# Designing a minibinder against a zinc finger Ogr/Delta-type domain-containing protein

Target, zinc finger Ogr/Delta-type domain-containing protein: MKCPHCKAKTIIRTSQELSELTRKQYRQCTNVYCCHSFTVLQSVSETIVPSACPDPTVKIPISPKKTTTNYIQDKA

Starting binder: GNPNSPEAVHEAKFYRLDLVDFRRNVRIIRREIRAIRRGGGSAAARRRVRRLRRIVRAKRRNIRRTQRDLAAVEQ

A model of the two together, with the target as the first chain:
């Protein structure tokens, strides 16, 4: 992921698993003149094909345009 | 969020790494300023030095802010 300010390469300095579905990355811009420090949330977004061995405690939204039936997941 | 959570531990680690990098970057930019000043006093050189000095001041403010944020997280 590039720095949104100067477009230079960024590096991950550390990351934290917030859940089995979401990771928080702490990033720093490598441009000496910028040094923007920021966080990125990386998450599992949607299931495209369901697991053949599902864990019932795992909750992932189903992609809404998969078939003839629309599923709408309430994200609030 | 708990302020003493694992998230706070990762933030403190990141702040410490930022301080190392910010201090190193200040040294690099100061070295560049000295090199420009050795090369003469053209108008372009003076503008470059003023720009680099503004960047150093901003980085020093960020160092102070990061030190305060680190102290707050560790309490």
């Amino acid at each position: 992921m590039k720095c949104p300010h100067c477009k230079a390469k960024t590096i991950i300095r550390t990351s934290q698993e917030l859940s089995e579905l979401t990771r928080k990355q702490y990033r720093q811009c490598t441009n000496v003149y910028c040094c923007h420090s920021f966080t990125v949330l990386q998450s599992v977004s949607e299931t495209i094909v369901p697991s053949a061995c599902p864990d019932p405690t795992v909750k992932i939204p189903i992609s809404p345009k998969k078939t003839t039936t629309n599923y709408i997941q309430d994200k609030a | 969020g708990n302020p003493n959570s694992p998230e706070a531990v990762h933030e403190a680690k990141f702040y410490r790494l930022d301080l190392v990098d910010f201090r190193r970057n200040v040294r690099i930019i100061r070295r560049e300023i000295r090199a420009i000043r050795r090369g003469g006093g053209s108008a372009a050189a003076r503008r470059r030095v003023r720009r680099l000095r503004r960047i150093v001041r901003a980085k020093r403010r960020n160092i102070r802010r990061t030190q305060r944020d680190l102290a707050a997280v560790e309490q």

None of these binders has been made or assayed, so all structures and binding effects are computed predictions.

## Round 1: E11A + K59H

E11A + K59H is predicted to strengthen binding over the starting design, and the variant becomes the reference, the design on which further changes are made. In the binder's first helix, A11 gives up the contact E11 makes with target Y26. In the second helix, H59 keeps the lysine's hydrogen bond to the backbone of target V32 and also rests against target C35. Binder I28 gains contact with target V32, while binder N25 loses target C35. A compact ring may suit this loop better than a flexible lysine, though the two changes are not tested separately.

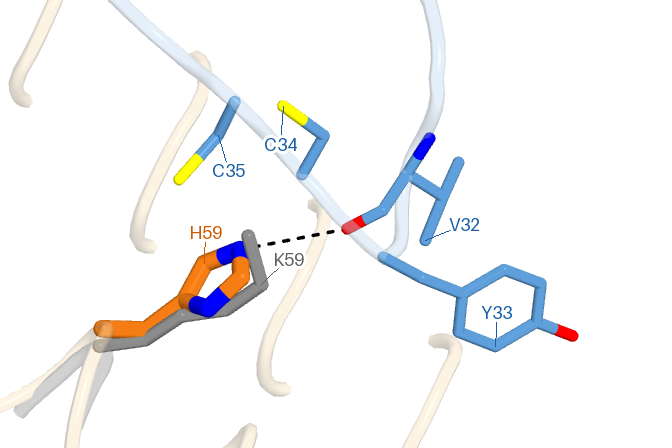
K59H beside target V32, Y33, C34 and C35, with the old side chain gray, the new one orange and target residues blue. In every panel, a dashed line is a polar contact in that particular model; the text goes by what most predictions agree on, which may be fewer bonds.

## Round 2: L17Q + D18Q + N25W + E32V

With L17Q + D18Q + N25W + E32V, predicted binding is much weaker, and the reference stays. In the reference, binder L17 lies against target R13, D18 hydrogen-bonds to target Q28 and S37, N25 touches target V32, and E32 hydrogen-bonds to target Y33. The variant cannot be placed reliably on the target, so there are no new contacts to explain the loss.

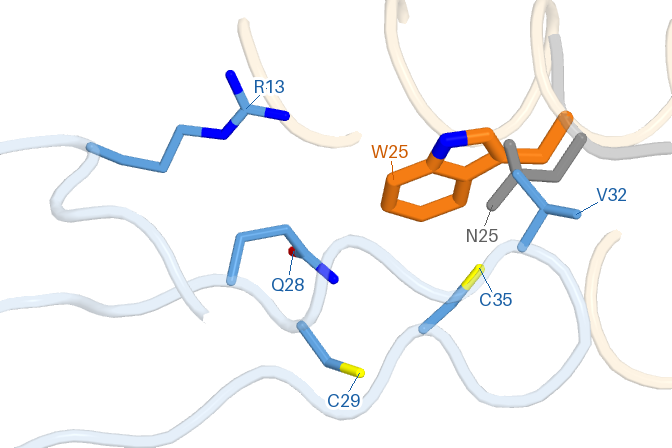
N25W with target R13, Q28, V32 and C35.

## Round 3: E7D + E32A

E7D + E32A is predicted to be harmful and is dropped. Binder D7 hydrogen-bonds to target Q16, which E7 only grazes. However, A32 loses the glutamate's hydrogen bond and packing with target Y33, and binder I29 slips off target V32. The losses at this loop probably outweigh the new bond.

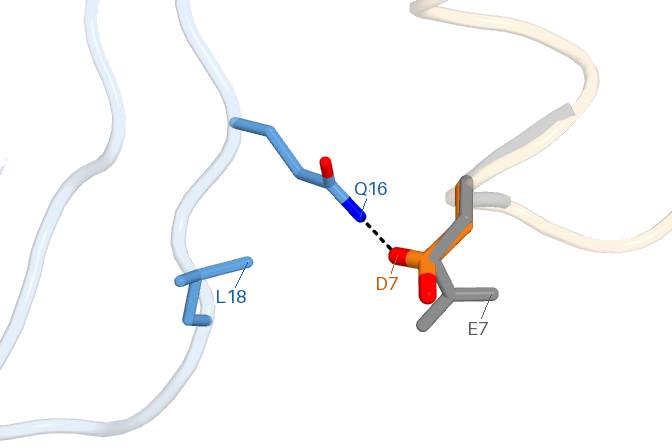
E7D near target Q16 and L18.

## Round 4: D18T + D21T

The modelled interface improves greatly with D18T + D21T, and both changes enter the reference. Binder T18 only brushes target Q28 and S37, to which D18 hydrogen-bonds. At binder position 21, a salt bridge with target R13 becomes a hydrogen bond. Binder H10 gains contact with target Y26, and H59 loses target C35.

These contacts do not readily explain so large a gain. One possibility is that neutral threonines cost less to shield from water than two charged aspartates.

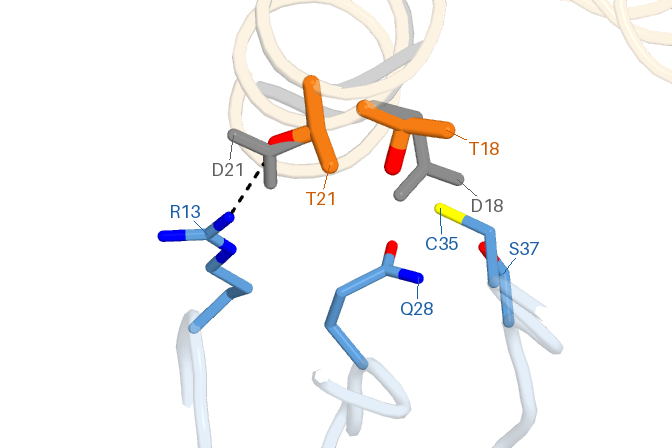
D18T and D21T with target R13, Q28, C35 and S37.

## Round 5: N25F + I29F

N25F + I29F sharply reduces predicted binding and is discarded. In the reference, both binder residues touch target V32, and I29 also meets target Y33. No dependable binding geometry emerges for the variant. Two phenyl rings may simply be too bulky this close to the loop.

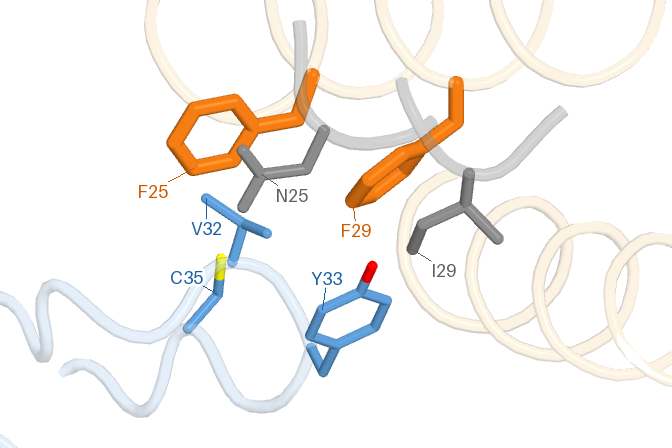
N25F and I29F with target V32, Y33 and C35.

## Round 6: H10A + I28V

Predicted binding is far weaker with H10A + I28V, so the reference holds. Binder H10 hydrogen-bonds to target T14 and the backbone of target S15, and lies against target Q16 and Y26. Alanine retains only the contact with target Y26. Binder V28 still reaches target V32, as I28 does, which makes the missing histidine the likelier cause.

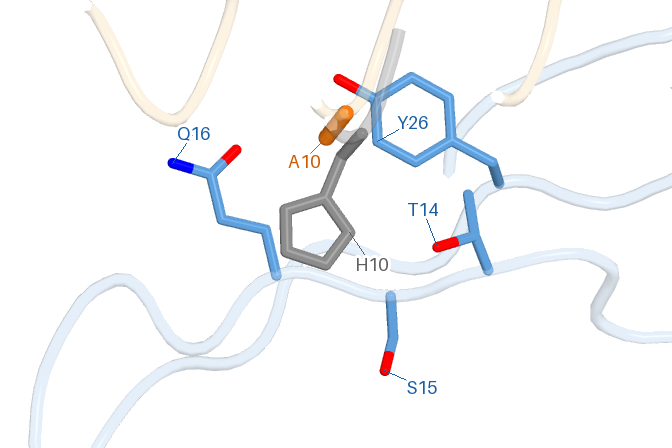
H10A with target T14, S15, Q16 and Y26.

## Round 7: H10T + I55W

H10T + I55W is predicted to weaken binding and is not kept. Binder T10 stays against target Q16 and Y26 but lacks the histidine's hydrogen bonds, while W55 touches target Y33 as I55 does. New contacts appear from binder F14, N25 and H59 to target T14, V32 and C35, respectively. They seem not to compensate for a side chain too short to bond with the target strand.

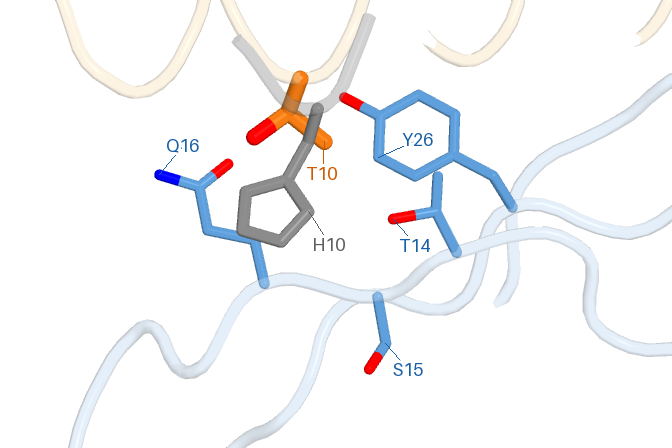
H10T with target T14, S15, Q16 and Y26.

## Round 8: L17D + E32F

Under L17D + E32F the modelled interface deteriorates markedly, and neither change is adopted. Binder L17 rests on target R13, whereas D17 hardly reaches it, despite their opposite charges. Binder F32 lies against target Y33 but cannot reproduce the glutamate's hydrogen bond. Either loss could matter, and an acid near an arginine does not guarantee a salt bridge.

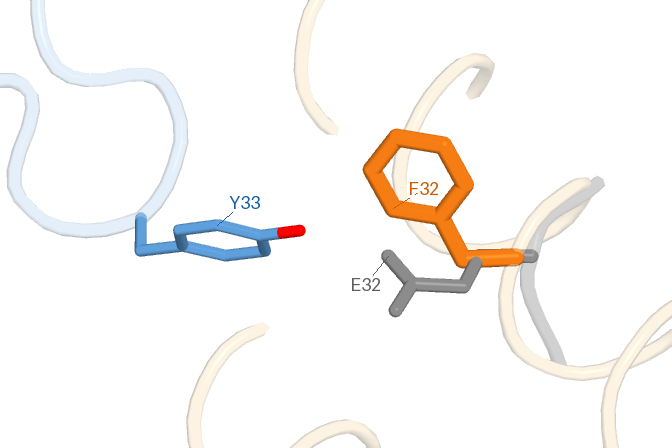
E32F beside target Y33.

## Round 9: P6E + E7R + H10Q + A11G

P6E + E7R + H10Q + A11G is predicted to be very harmful, leaving the reference in place. Binder E7 forms a salt bridge with target K24 in this reference, while R7 finds no lasting partner. Binder Q10 keeps only the contact with target Q16 and loses the histidine's hydrogen bonds. Binder positions 6 and 11 remain at the fringe of the interface. The lost polar contacts are plausible causes, and glycine may also loosen the helix.

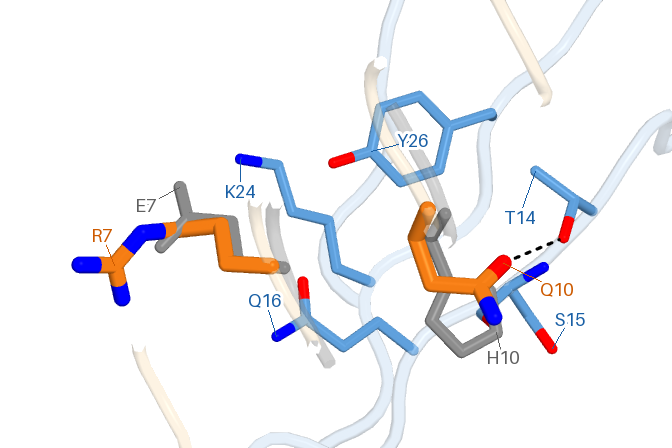
H10Q and E7R with target T14, S15, Q16, K24 and Y26.

## Round 10: F22L + V26I + A35S + D69L

Predicted binding is stronger with F22L + V26I + A35S + D69L, which becomes the reference. Binder L22 touches target C35 as F22 does, and the other three positions have no persistent target contact before or after. Binder T21 and H59 now also reach target C35, and N25 hydrogen-bonds to the backbone of target V32. The smaller leucine may let the helices settle closer to the loop, although the other changes could act through the binder's fold.

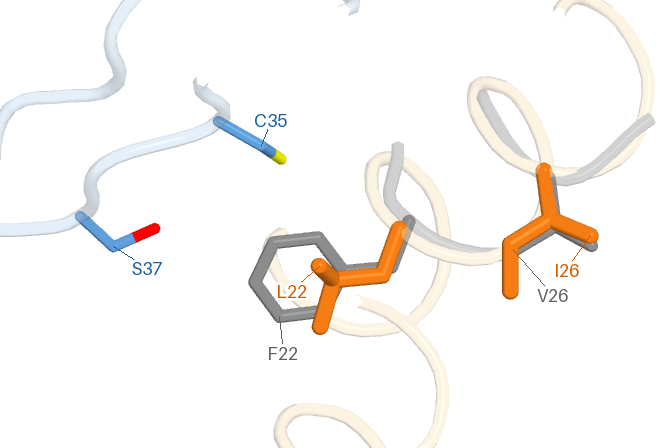
F22L and V26I with target C35 and S37.

## Round 11: E7Y + F14V

E7Y + F14V greatly weakens predicted binding and is set aside. Binder F14 spans target R13, Y26, R27 and S37, whereas V14 reaches only target Y26. Binder H10 loses its hold on target T14 and Y26, and K13 comes away from target T14. Binder Y7 makes fuller contact with target Q16 than E7 does, apparently too little to replace a ring lying across the strands.

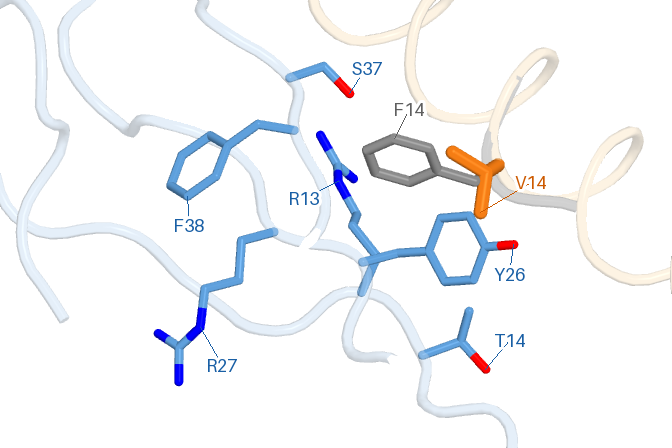
F14V with target R13, T14, Y26, R27 and S37.

## Round 12: E7S + T18H + N25V + E32V

The modelled interface deteriorates with E7S + T18H + N25V + E32V, and the reference is retained. Binder S7 and H18 turn glancing contacts into hydrogen bonds with target Q16 and Q28, respectively. Binder V25 touches target V32 and C35 but loses the backbone hydrogen bond, and the valine at binder position 32 cannot bond to target Y33. Binder L17, T21 and I28 also lose packing contacts. As in round 3, gains on the strands seem not to repay losses at the loop.

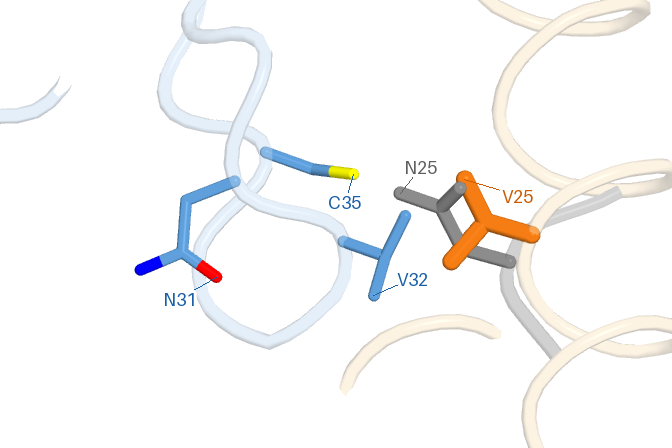
N25V with target N31, V32 and C35.

## Round 13: F14P + I55Y

With F14P + I55Y, predicted binding is much reduced, and both changes are dropped. Of the phenylalanine's partners, binder P14 keeps only target Y26, and H10 again loses target T14 and Y26. Binder Y55 preserves the contact with target Y33, which H59 now touches too. The lost ring is the likely cause, perhaps compounded by proline distorting the helix.

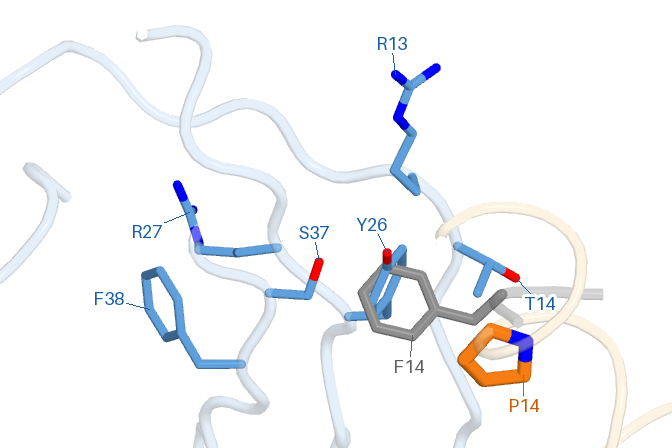
F14P with target R13, T14, Y26, R27 and S37.

## Round 14: F14Q + L22M + I29M + H59F

F14Q + L22M + I29M + H59F is predicted to weaken binding severely and is not carried forward. Binder Q14 touches only target Y26, while H10 and K13 lose target T14. Binder M22 just skims target C35, and M29 keeps target Y33 but not V32. Binder F59 spreads over target Y33, C34 and C35 at the cost of the hydrogen bond to target V32. With both strands and loop disturbed, no single change can be blamed.

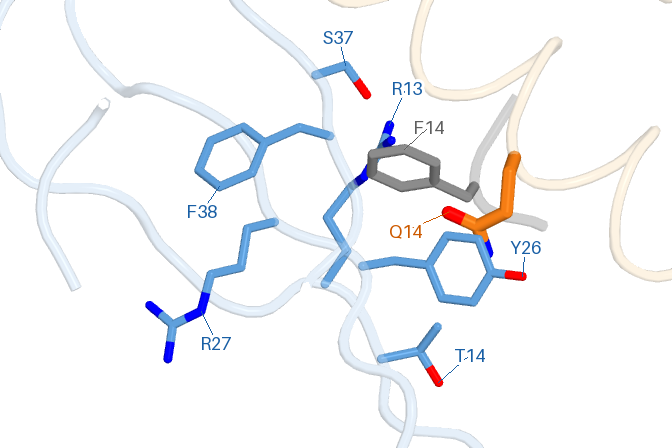
F14Q with target R13, T14, Y26, R27 and S37.

## Round 15: F14W + L17A

Predicted binding is weaker for F14W + L17A, so the reference stands. Binder W14 covers the same target residues as F14, but A17 no longer reaches target R13. Binder H10 and K13 lose target T14, and T21 loses target C35. The penalty is milder than in the preceding rounds that replace F14, suggesting that an aromatic ring preserves part of the fit.

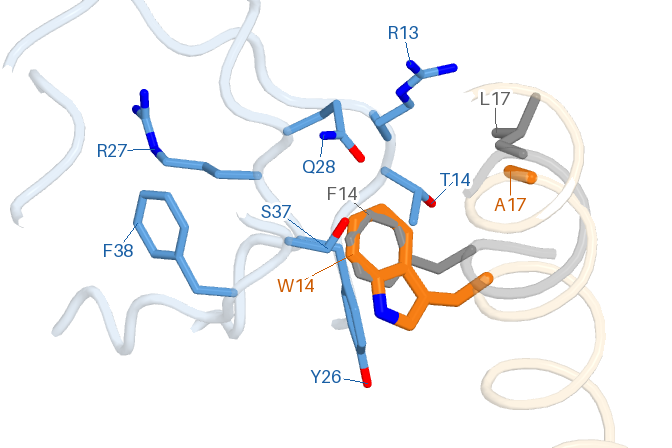
F14W and L17A with target R13, T14, Y26, R27, Q28 and S37.

## Round 16: F14V + T18G + I29H + L52G

F14V + T18G + I29H + L52G is predicted to be highly harmful and is discarded. The changes replace binder F14 on the strands, T18 near target Q28 and S37, and I29 and L52 against target Y33. The variant's placement is too uncertain to assign contacts. Reduced hydrophobic surface and a glycine in each helix could both contribute.

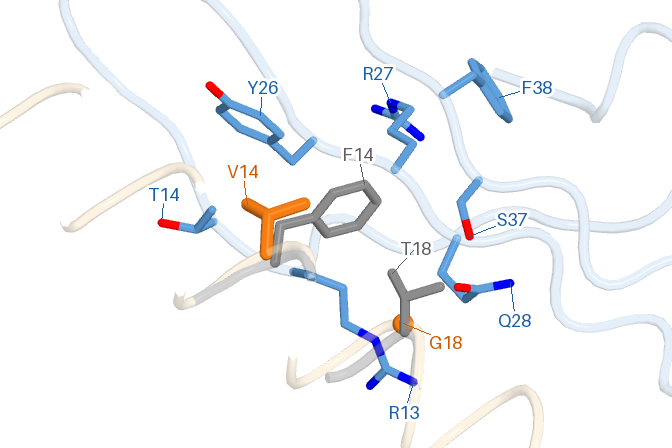
F14V and T18G, with the variant laid onto the reference's pose, near target R13, Y26, R27, Q28 and S37.

## Round 17: K13T + N25I

The modelled interface deteriorates sharply with K13T + N25I, and neither change is kept. Binder T13 loses the lysine's contact with target T14. Binder I25 lies against target V32 and C35 but, like valine, cannot hydrogen-bond through its side chain. Binder I28 and I29 both leave target V32, and T21 leaves target C35, suggesting that the branched side chain unseats the loop.

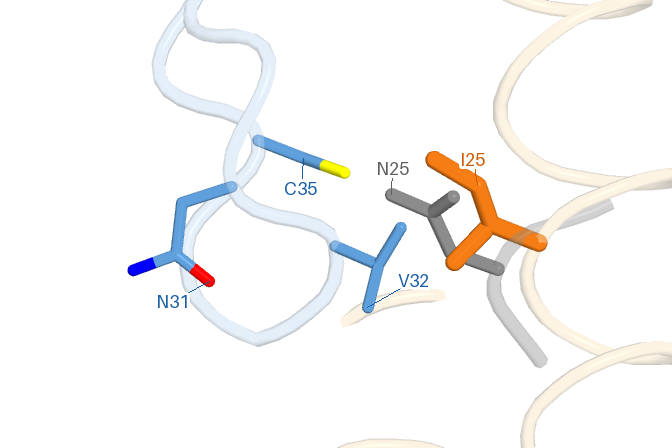
N25I with target N31, V32 and C35.

## Round 18: E7S + N25Q

E7S + N25Q makes predicted binding far weaker, and the reference is unchanged. Binder S7 again gains a hydrogen bond to target Q16. Binder Q25 still touches target V32 but no longer bonds to its backbone, and H59 loses target C35. Glutamine's extra methylene may put the amide out of position, though the effect of E7S is not isolated.

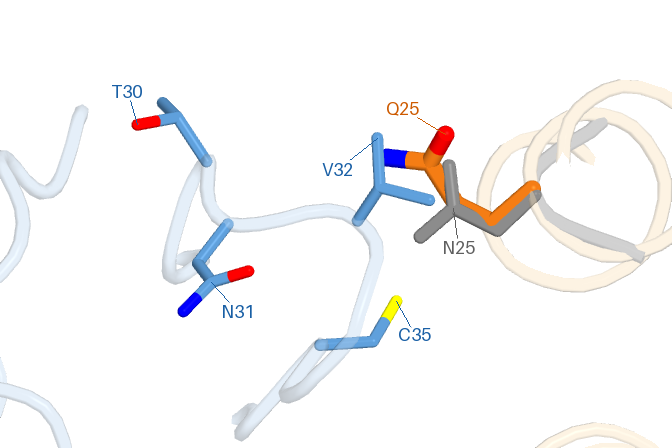
N25Q with target T30, N31, V32 and C35.

## The final design

The best design is the reference from round 10, with much stronger predicted binding than the start. It carries E11A + D18T + D21T + F22L + V26I + A35S + K59H + D69L.

Final binder: GNPNSPEAVHAAKFYRLTLVTLRRNIRIIRREIRSIRRGGGSAAARRRVRRLRRIVRAHRRNIRRTQRLLAAVEQ

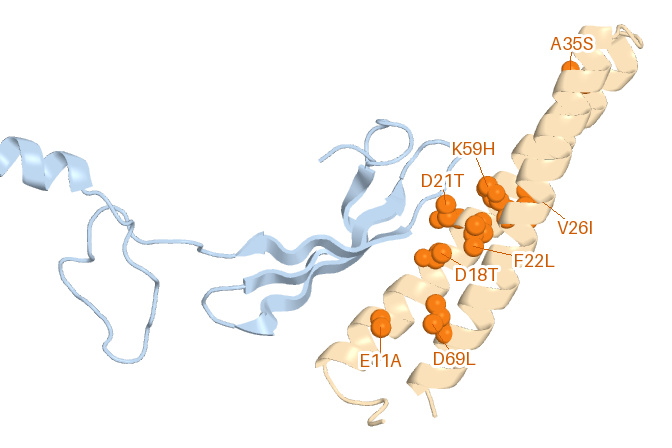
The final complex, with the target pale blue, the binder pale orange and side chains that differ from the start as orange spheres.

## What this target wants from a binder

On the target's strands, the predictions favor phenylalanine at binder position 14, lying across target R13, Y26, R27 and S37, and histidine at position 10, hydrogen-bonded to target T14. Binder K13 and L17 supply side chains long enough to rest on target T14 and R13, respectively. At binder positions 18 and 21, a pair of threonines is strongly favored over a pair of aspartates.

At the target's V32 to C35 loop, the predictions favor well-placed hydrogen bonds amid aliphatic packing. Binder N25 and H59 bond to the backbone of target V32, and binder E32 and R48 bond to target Y33. Binder L22, I28, I29, L52 and I55 provide the hydrophobic surroundings.

Every round combines changes, so these preferences are inferred. The predictions argue against removing the ring at binder position 14, replacing H10, N25 or E32, shortening K13 or L17, crowding positions 25 and 29 with aromatics, or putting proline or glycine within the helices. They favor preserving these central contacts over gaining a peripheral hydrogen bond to target Q16.